The target is the putative 2'-deoxynucleoside 5'-phosphate N-hydrolase 1 from Bacillaceae: MKIYFAGSIRGGRQDVDRYQELITLLKSYGEVLTEHVGDYSLSVAGQHQLDDVFIHDRDLEWLNSSDLIVAETSVPSLGVGYEIANAEFAGIPIFVLHRKGTNQISAMIHGSKNIEFHEYSTLDEAKELLKNRLEGHKVGQK

The starting binder is a nanobody: QVQLQESGGGLVQAGGSLRLSCAASGNSYDLRRLGWYRQAPGKEREFVAAININGYTRYADSVKGRFTISRDNAKNTVYLQMNSLKPEDTAVYYCASGNGEYWGQGTQVTVSS

Here is the predicted structure of the unmutated complex.
Amino acid sequence: MKIYFAGSIRGGRQDVDRYQELITLLKSYGEVLTEHVGDYSLSVAGQHQLDDVFIHDRDLEWLNSSDLIVAETSVPSLGVGYEIANAEFAGIPIFVLHRKGTNQISAMIHGSKNIEFHEYSTLDEAKELLKNRLEGHKVGQK
Amino acid sequence: QVQLQESGGGLVQAGGSLRLSCAASGNSYDLRRLGWYRQAPGKEREFVAAININGYTRYADSVKGRFTISRDNAKNTVYLQMNSLKPEDTAVYYCASGNGEYWGQGTQVTVSS
Repeated sequence: MKIYFAGSIRGGRQDVDRYQELITLLKSYGEVLTEHVGDYSLSVAGQHQLDDVFIHDRDLEWLNSSDLIVAETSVPSLGVGYEIANAEFAGIPIFVLHRKGTNQISAMIHGSKNIEFHEYSTLDEAKELLKNRLEGHKVGQK
Repeated sequence: QVQLQESGGGLVQAGGSLRLSCAASGNSYDLRRLGWYRQAPGKEREFVAAININGYTRYADSVKGRFTISRDNAKNTVYLQMNSLKPEDTAVYYCASGNGEYWGQGTQVTVSS
């Protein structure tokens, strides 16, 4: 199973730690494709060394080759929104996690019937939502 | 809703080839990712192959190099070319759409030794 993880690169340390915890969980279910490494210092340094065309083309290739996109939308990001829209166009299943009490999620995301949207309060709750999705009745995934 | 109609199943000797077709209709989102699953007697349904509207393909390891999925976006039809068939490929083959939410009635493929 290939999983694309999308999350804002503009978050603070708490967001980086949260992303790493989610990515680690997802890795127990399959290969995780993400520009997010979960380490704040490594994520910033790695992205500054690559040009925008390469990042764009790589990330869309990863997205199109995935069985599922998991998007963390608690920190607003044009990039995450772009990835979600491309996944919807490609017909790739979309699972959104949005932390309660942050910002109001865009109606463009929340209002789509093609997006499985979940609010959460704690990291443990977010992990449980992911486990339920990934351990649900799925046929023949490798 | 989504309607999926498989065809092209049958009996074939080991080492032979068979081509399955699936005519799909419904809302445009549910037709953007189409695929094939199979179920042998007494086994759970397993993933075989998928193709998205952008032409990206995925295969189960057990069929890589032997099966080829393709689609005709103008006709909303997906095909599964099955080459070098083995007795273990014997199953009911289902066309599927979305995240496996919609299924056809299935077509029987039987590979004799």

The site on the target spans helical residues E61, N64, S65, A87 to A90, R133 and L134, strand residues K2 and L68, and loop residues M1, S66, D67, G91 to P93, N114 and H137. Numbering runs sequentially along each chain, without an antibody scheme. All structures and outcomes here are computed predictions, untested by experiment.

Each mutant is compared with the template, the best design so far. The first template is the starting nanobody, which the model cannot place reliably on the target.

## Mutant 1: R33N/N52L

If R33N/N52L is tested, it should come out behind the template. The edits remove a positive charge from CDR1 and replace a polar amide in CDR2 with a hydrocarbon. Neither design docks convincingly, so contacts cannot explain the difference.

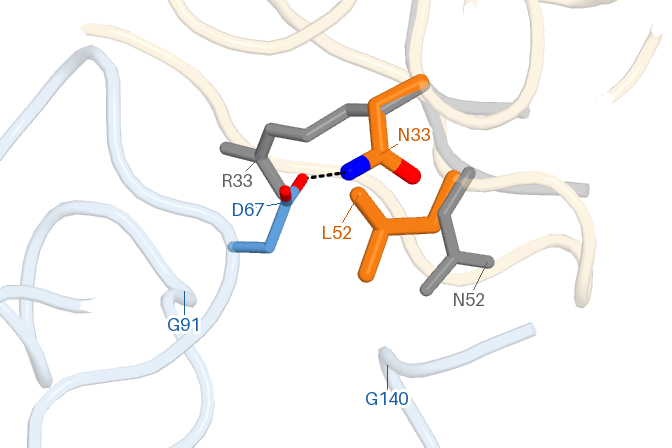
R33N/N52L near target D67, G91 and G140, with the old binder laid onto the new pose; old side chains are gray, new ones orange and target residues blue. Each close-up shows one of several predicted models, with close polar atoms joined by dashes; the text goes by what most predictions agree on, which may be fewer bonds.

## Mutant 2: R32L/E101D

Under R32L/E101D, predicted affinity goes up, and a defined pose appears. In CDR1, L32 lies against target F89, A90 and G91, an uncharged patch that plausibly suits leucine better than arginine. The shortened acid in CDR3, D101, finds no consistent partner. The edits arrive together, so neither can take the credit alone. This mutant becomes the template.

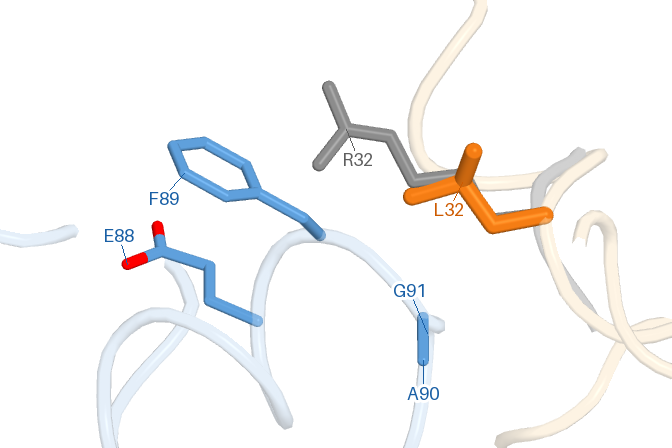
R32L beside target E88, F89, A90 and G91.

## Mutant 3: Y29F/L31I

Provided Y29F/L31I is present, the binder's hold is expected to tighten. In CDR1, Y29 rested against target E88 and N114. F29, lacking the hydroxyl, keeps both and adds G91 and I92, perhaps because a less polar ring settles in more easily. Position 31 stays clear of the target before and after.

Elsewhere, binder I53 meets target A90, and an unfavorable approach between the positive charges of binder R58 and target K2 disappears. Both edits join the template, their separate effects unresolved.

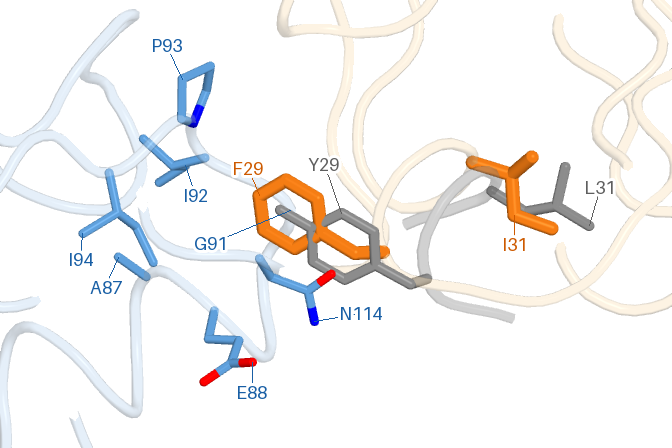
Y29F/L31I with target A87, E88, G91 to I94 and N114.

## Mutant 4: L32Y/Y56I

L32Y/Y56I, applied to this binder, yields a much looser binder in the prediction. In the template, L32 touches target F89 and G91, while Y56 in CDR2 lies along E61 and N64. The mutant adds a ring at one position, removes a ring at the other, and loses its defined pose. Either edit could be responsible.

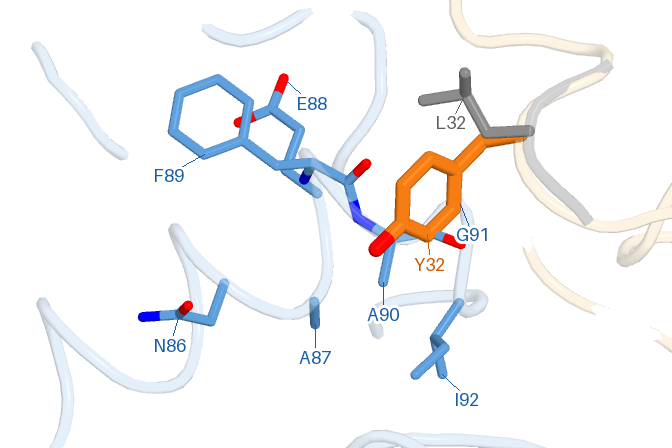
L32Y near target N86 to I92, with the mutant laid onto the template's pose.

## Mutant 5: I53L/N99Q

I53L/N99Q: a far worse predicted binder. Template I53 in CDR2 touches target A90, and N99 in CDR3 touches P93. The edits look mild, moving a branch point and lengthening an amide by one carbon, yet the model can no longer place the nanobody. The old contacts do not reveal why.

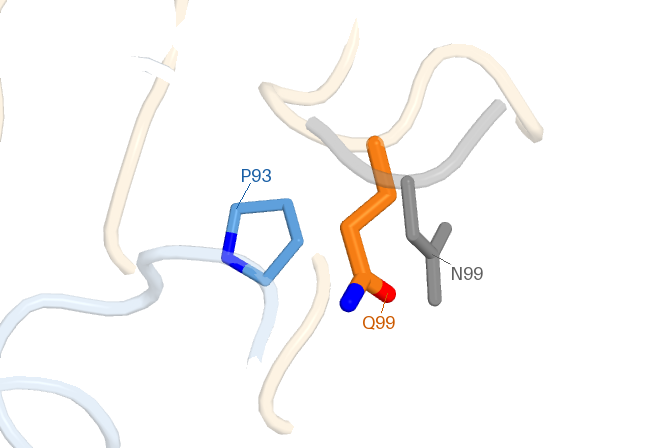
N99Q beside target P93.

## Mutant 6: R33P/G98W

Per the model, binding after R33P/G98W moves sharply downward, and no reliable pose remains. Binder R33 had formed a salt bridge with target D67 and leaned on G91. Proline cannot supply that charge, and it restricts the backbone. In CDR3, G98 only grazed target P93, but tryptophan demands far more room. Lost charge, crowding or both may be at work.

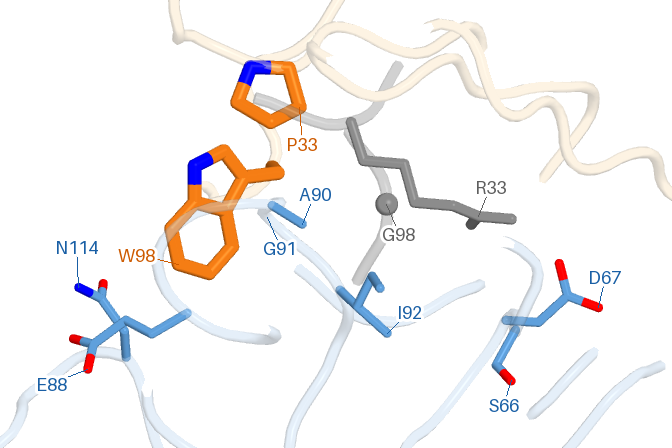
R33P/G98W with target S66, D67, E88, A90 to I92 and N114.

## Mutant 7: N54V

If N54V is tested, it should fall far behind the template. N54 in CDR2 hydrogen-bonds to target N64, which valine's side chain cannot do, and the mutant has no settled pose. This lone edit shows that the position matters, probably through that bond, although valine's branching may also strain the loop.

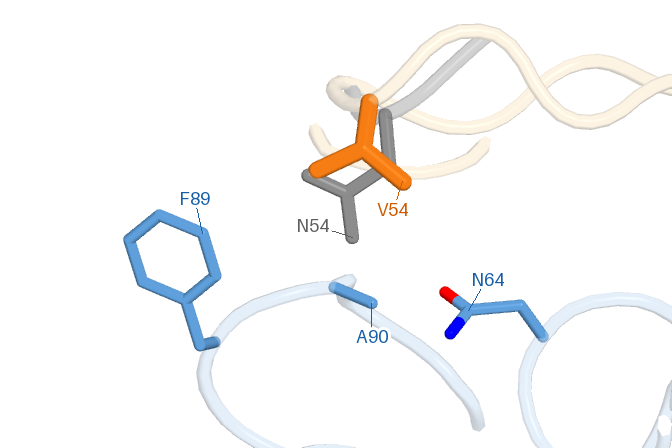
N54V near target N64, F89 and A90.

## Mutant 8: N99I

Under N99I, computed affinity rises steeply. Where N99 touched target P93, I99 nestles among M1, D67, R133 and H137, and its backbone hydrogen-bonds to H137. Charged side chains have hydrocarbon stretches too, and isoleucine likely covers these and the methionine better than a polar amide can.

Binder D101 also gains a salt bridge with target R133, while binder L32 gives up F89. A single edit produces all of this, and it is carried into the template.

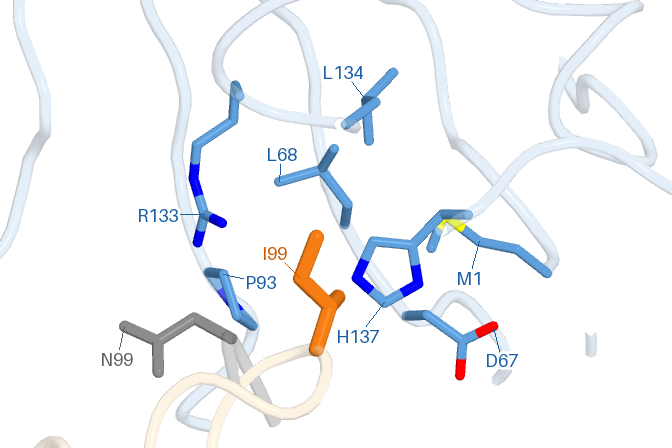
N99I among target M1, D67, L68, P93, R133, L134 and H137, with the old binder laid onto the new pose.

## Mutant 9: N27H/G98N

Provided N27H/G98N is present, the modelled hold loosens greatly. Template N27 in CDR1 only brushes target N114, as G98 does P93, so these contacts hardly explain why the pose dissolves. Glycine may permit a tight fit or a bend that CDR3 needs, but the histidine could equally be at fault.

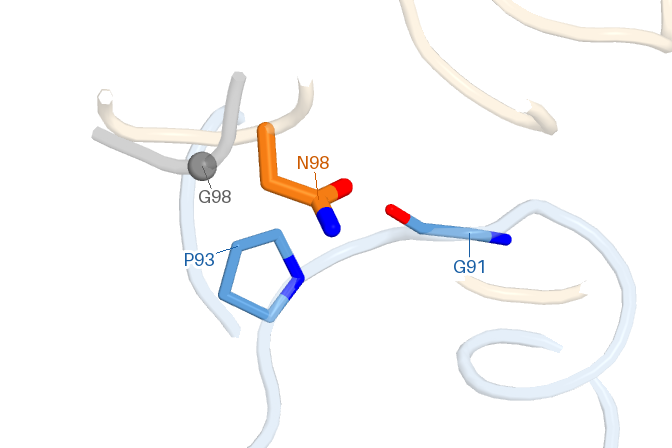
G98N near target G91 and P93.

## Mutant 10: R58V

R58V, applied to this binder, is predicted to yield much looser binding. R58 in CDR2 lay against target K2 and D67 and formed a salt bridge with D67. The short, neutral valine reaches only S65.

The loss spreads along CDR2: N52 and N54 give up hydrogen bonds to target N64, and I53 leaves A90. A new hydrogen bond from binder D101 to target H137 does not compensate. The arginine appears to anchor its whole loop.

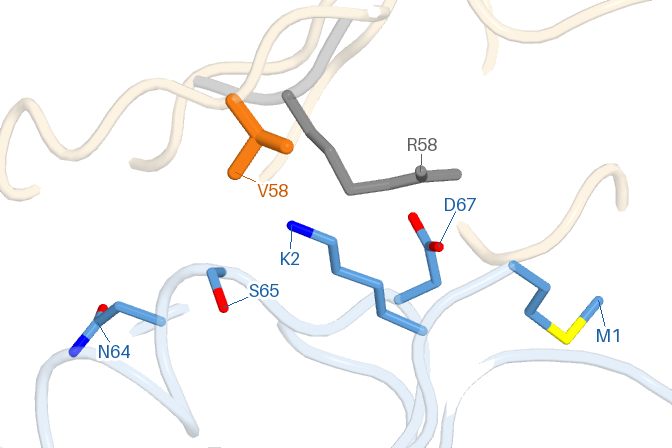
R58V with target M1, K2, N64, S65 and D67.

## Mutant 11: R58W/I99Y

R58W/I99Y: a much worse binder by prediction, with no dependable pose. Tryptophan restores bulk at position 58 but offers no charge for target D67. Tyrosine may be too large for the niche that I99 fills among target M1, D67, R133 and H137. Since removing R58 is already costly, the tyrosine cannot be judged separately.

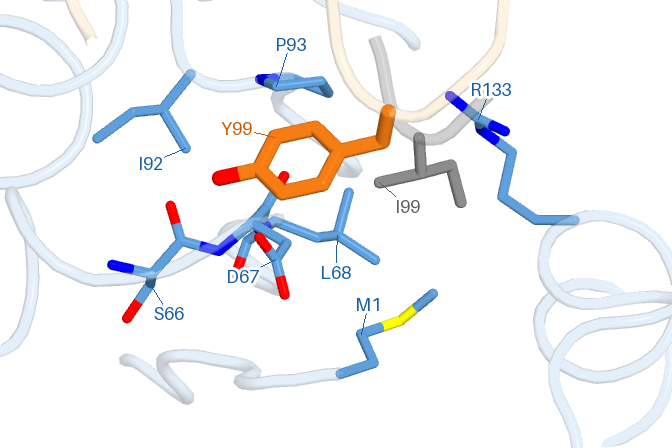
I99Y near target M1, S66 to L68, I92, P93 and R133, with the mutant laid onto the template's pose.

## Mutant 12: N54T/D101E

Per the model, N54T/D101E sends binding far downward and leaves the pose uncertain. Template N54 bonds to target N64, and D101 pairs with R133. Threonine can still hydrogen-bond and glutamate keeps the charge, but each has a different reach. Threonine also branches like valine, so position 54 may need asparagine's shape, though the glutamate could contribute.

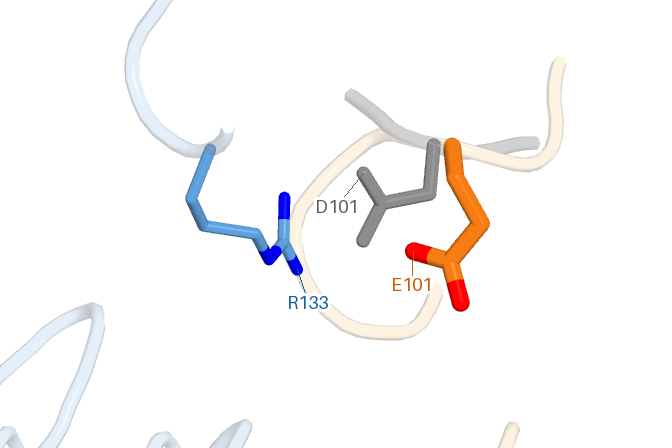
D101E beside target R133, with the mutant laid onto the template's pose.

## Mutant 13: F29Q/G98F

If F29Q/G98F is tested, it should finish well behind the template. F29 covered target E88, G91 and N114. Q29 keeps N114 and hydrogen-bonds to the E88 backbone, but loses G91. F98 reaches target V139 and G140, and binder Y37 bonds to the G140 backbone.

Meanwhile, binder I99 leaves M1, D67 and R133 for G91 and P93. The new contacts seem a poor trade for that niche, though the blame cannot be divided between the edits.

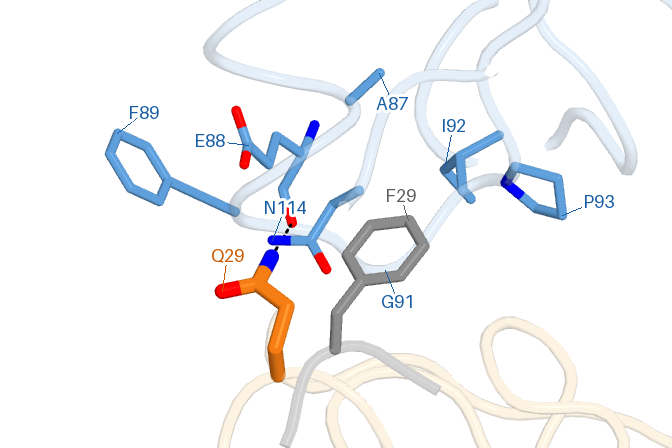
F29Q with target A87 to F89, G91 to P93 and N114.

## Mutant 14: L32Y

Under L32Y alone, predicted affinity goes down. Y32 keeps the leucine's contacts with target A90 and G91 and adds F89, while binder F29 gains I92 and I94. The contacts do not explain the decline, and they show that touching more of the target need not help. The pose survives here, unlike in mutant 4, which had both Y56I and an earlier template.

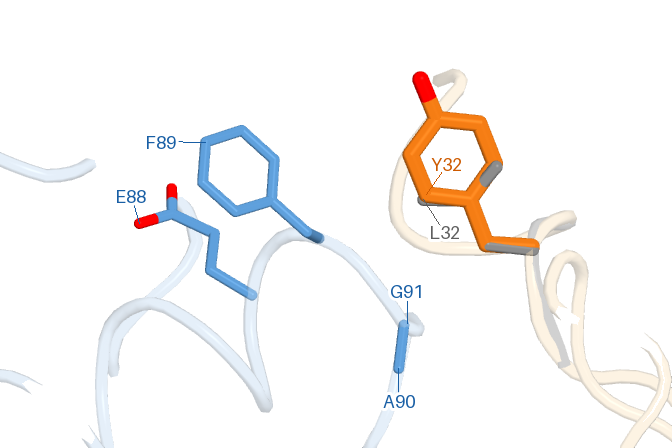
L32Y beside target E88, F89, A90 and G91.

## Mutant 15: F29I/R58N

Provided F29I/R58N is present, the hold is expected to slacken drastically. Isoleucine removes the flat ring that lay over target E88, G91 and N114, and asparagine removes the salt bridge to D67. No clear pose remains. The result fits the earlier replacements of R58 and says little about I29 itself.

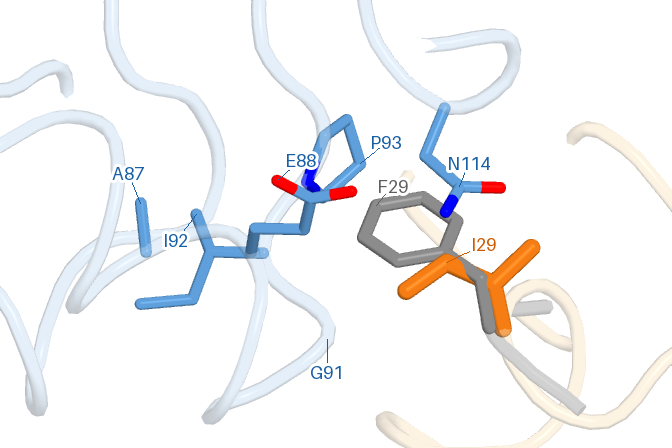
F29I near target A87, E88, G91 to P93 and N114.

## What this target wants

The best design is mutant 8, which carries Y29F/L31I/R32L/N99I/E101D. It has a confidently modelled interface and is predicted to bind far better than the start.

Its sequence is: QVQLQESGGGLVQAGGSLRLSCAASGNSFDILRLGWYRQAPGKEREFVAAININGYTRYADSVKGRFTISRDNAKNTVYLQMNSLKPEDTAVYYCASGIGDYWGQGTQVTVSS

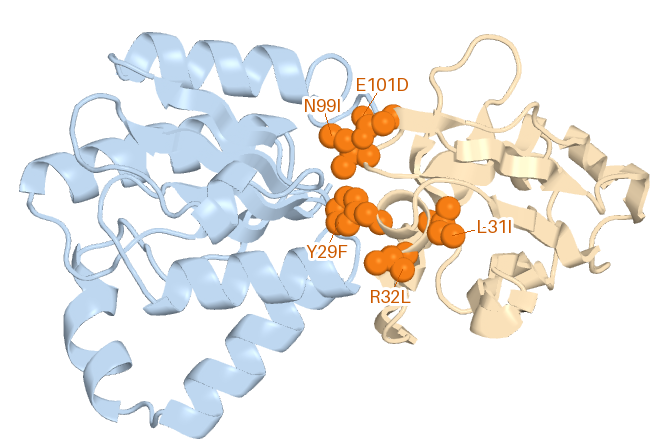
The final complex, with the target pale blue, the binder pale orange and side chains that differ from the start as orange spheres.

The predictions favor nonpolar side chains of the right size: I99 between target M1, D67, R133 and H137, L32 over A90 and G91, and F29 against E88, G91 and N114. Binder I53 on A90 and Y56 along E61 and N64 extend the packing.

They also favor matched polar partners, with binder R33 and R58 pairing with target D67, D101 with R133, and N52 and N54 hydrogen-bonding to N64. The firmest evidence comes from single edits, which support I99, R58, N54 and L32. The other preferences rest on contacts and paired edits.

The changes to avoid are removing the charge at 58, replacing the amide at 54 with a branched side chain, and enlarging 32 to tyrosine. G98 is also best left alone: every mutant that replaces it is predicted to fare much worse, though always alongside another edit.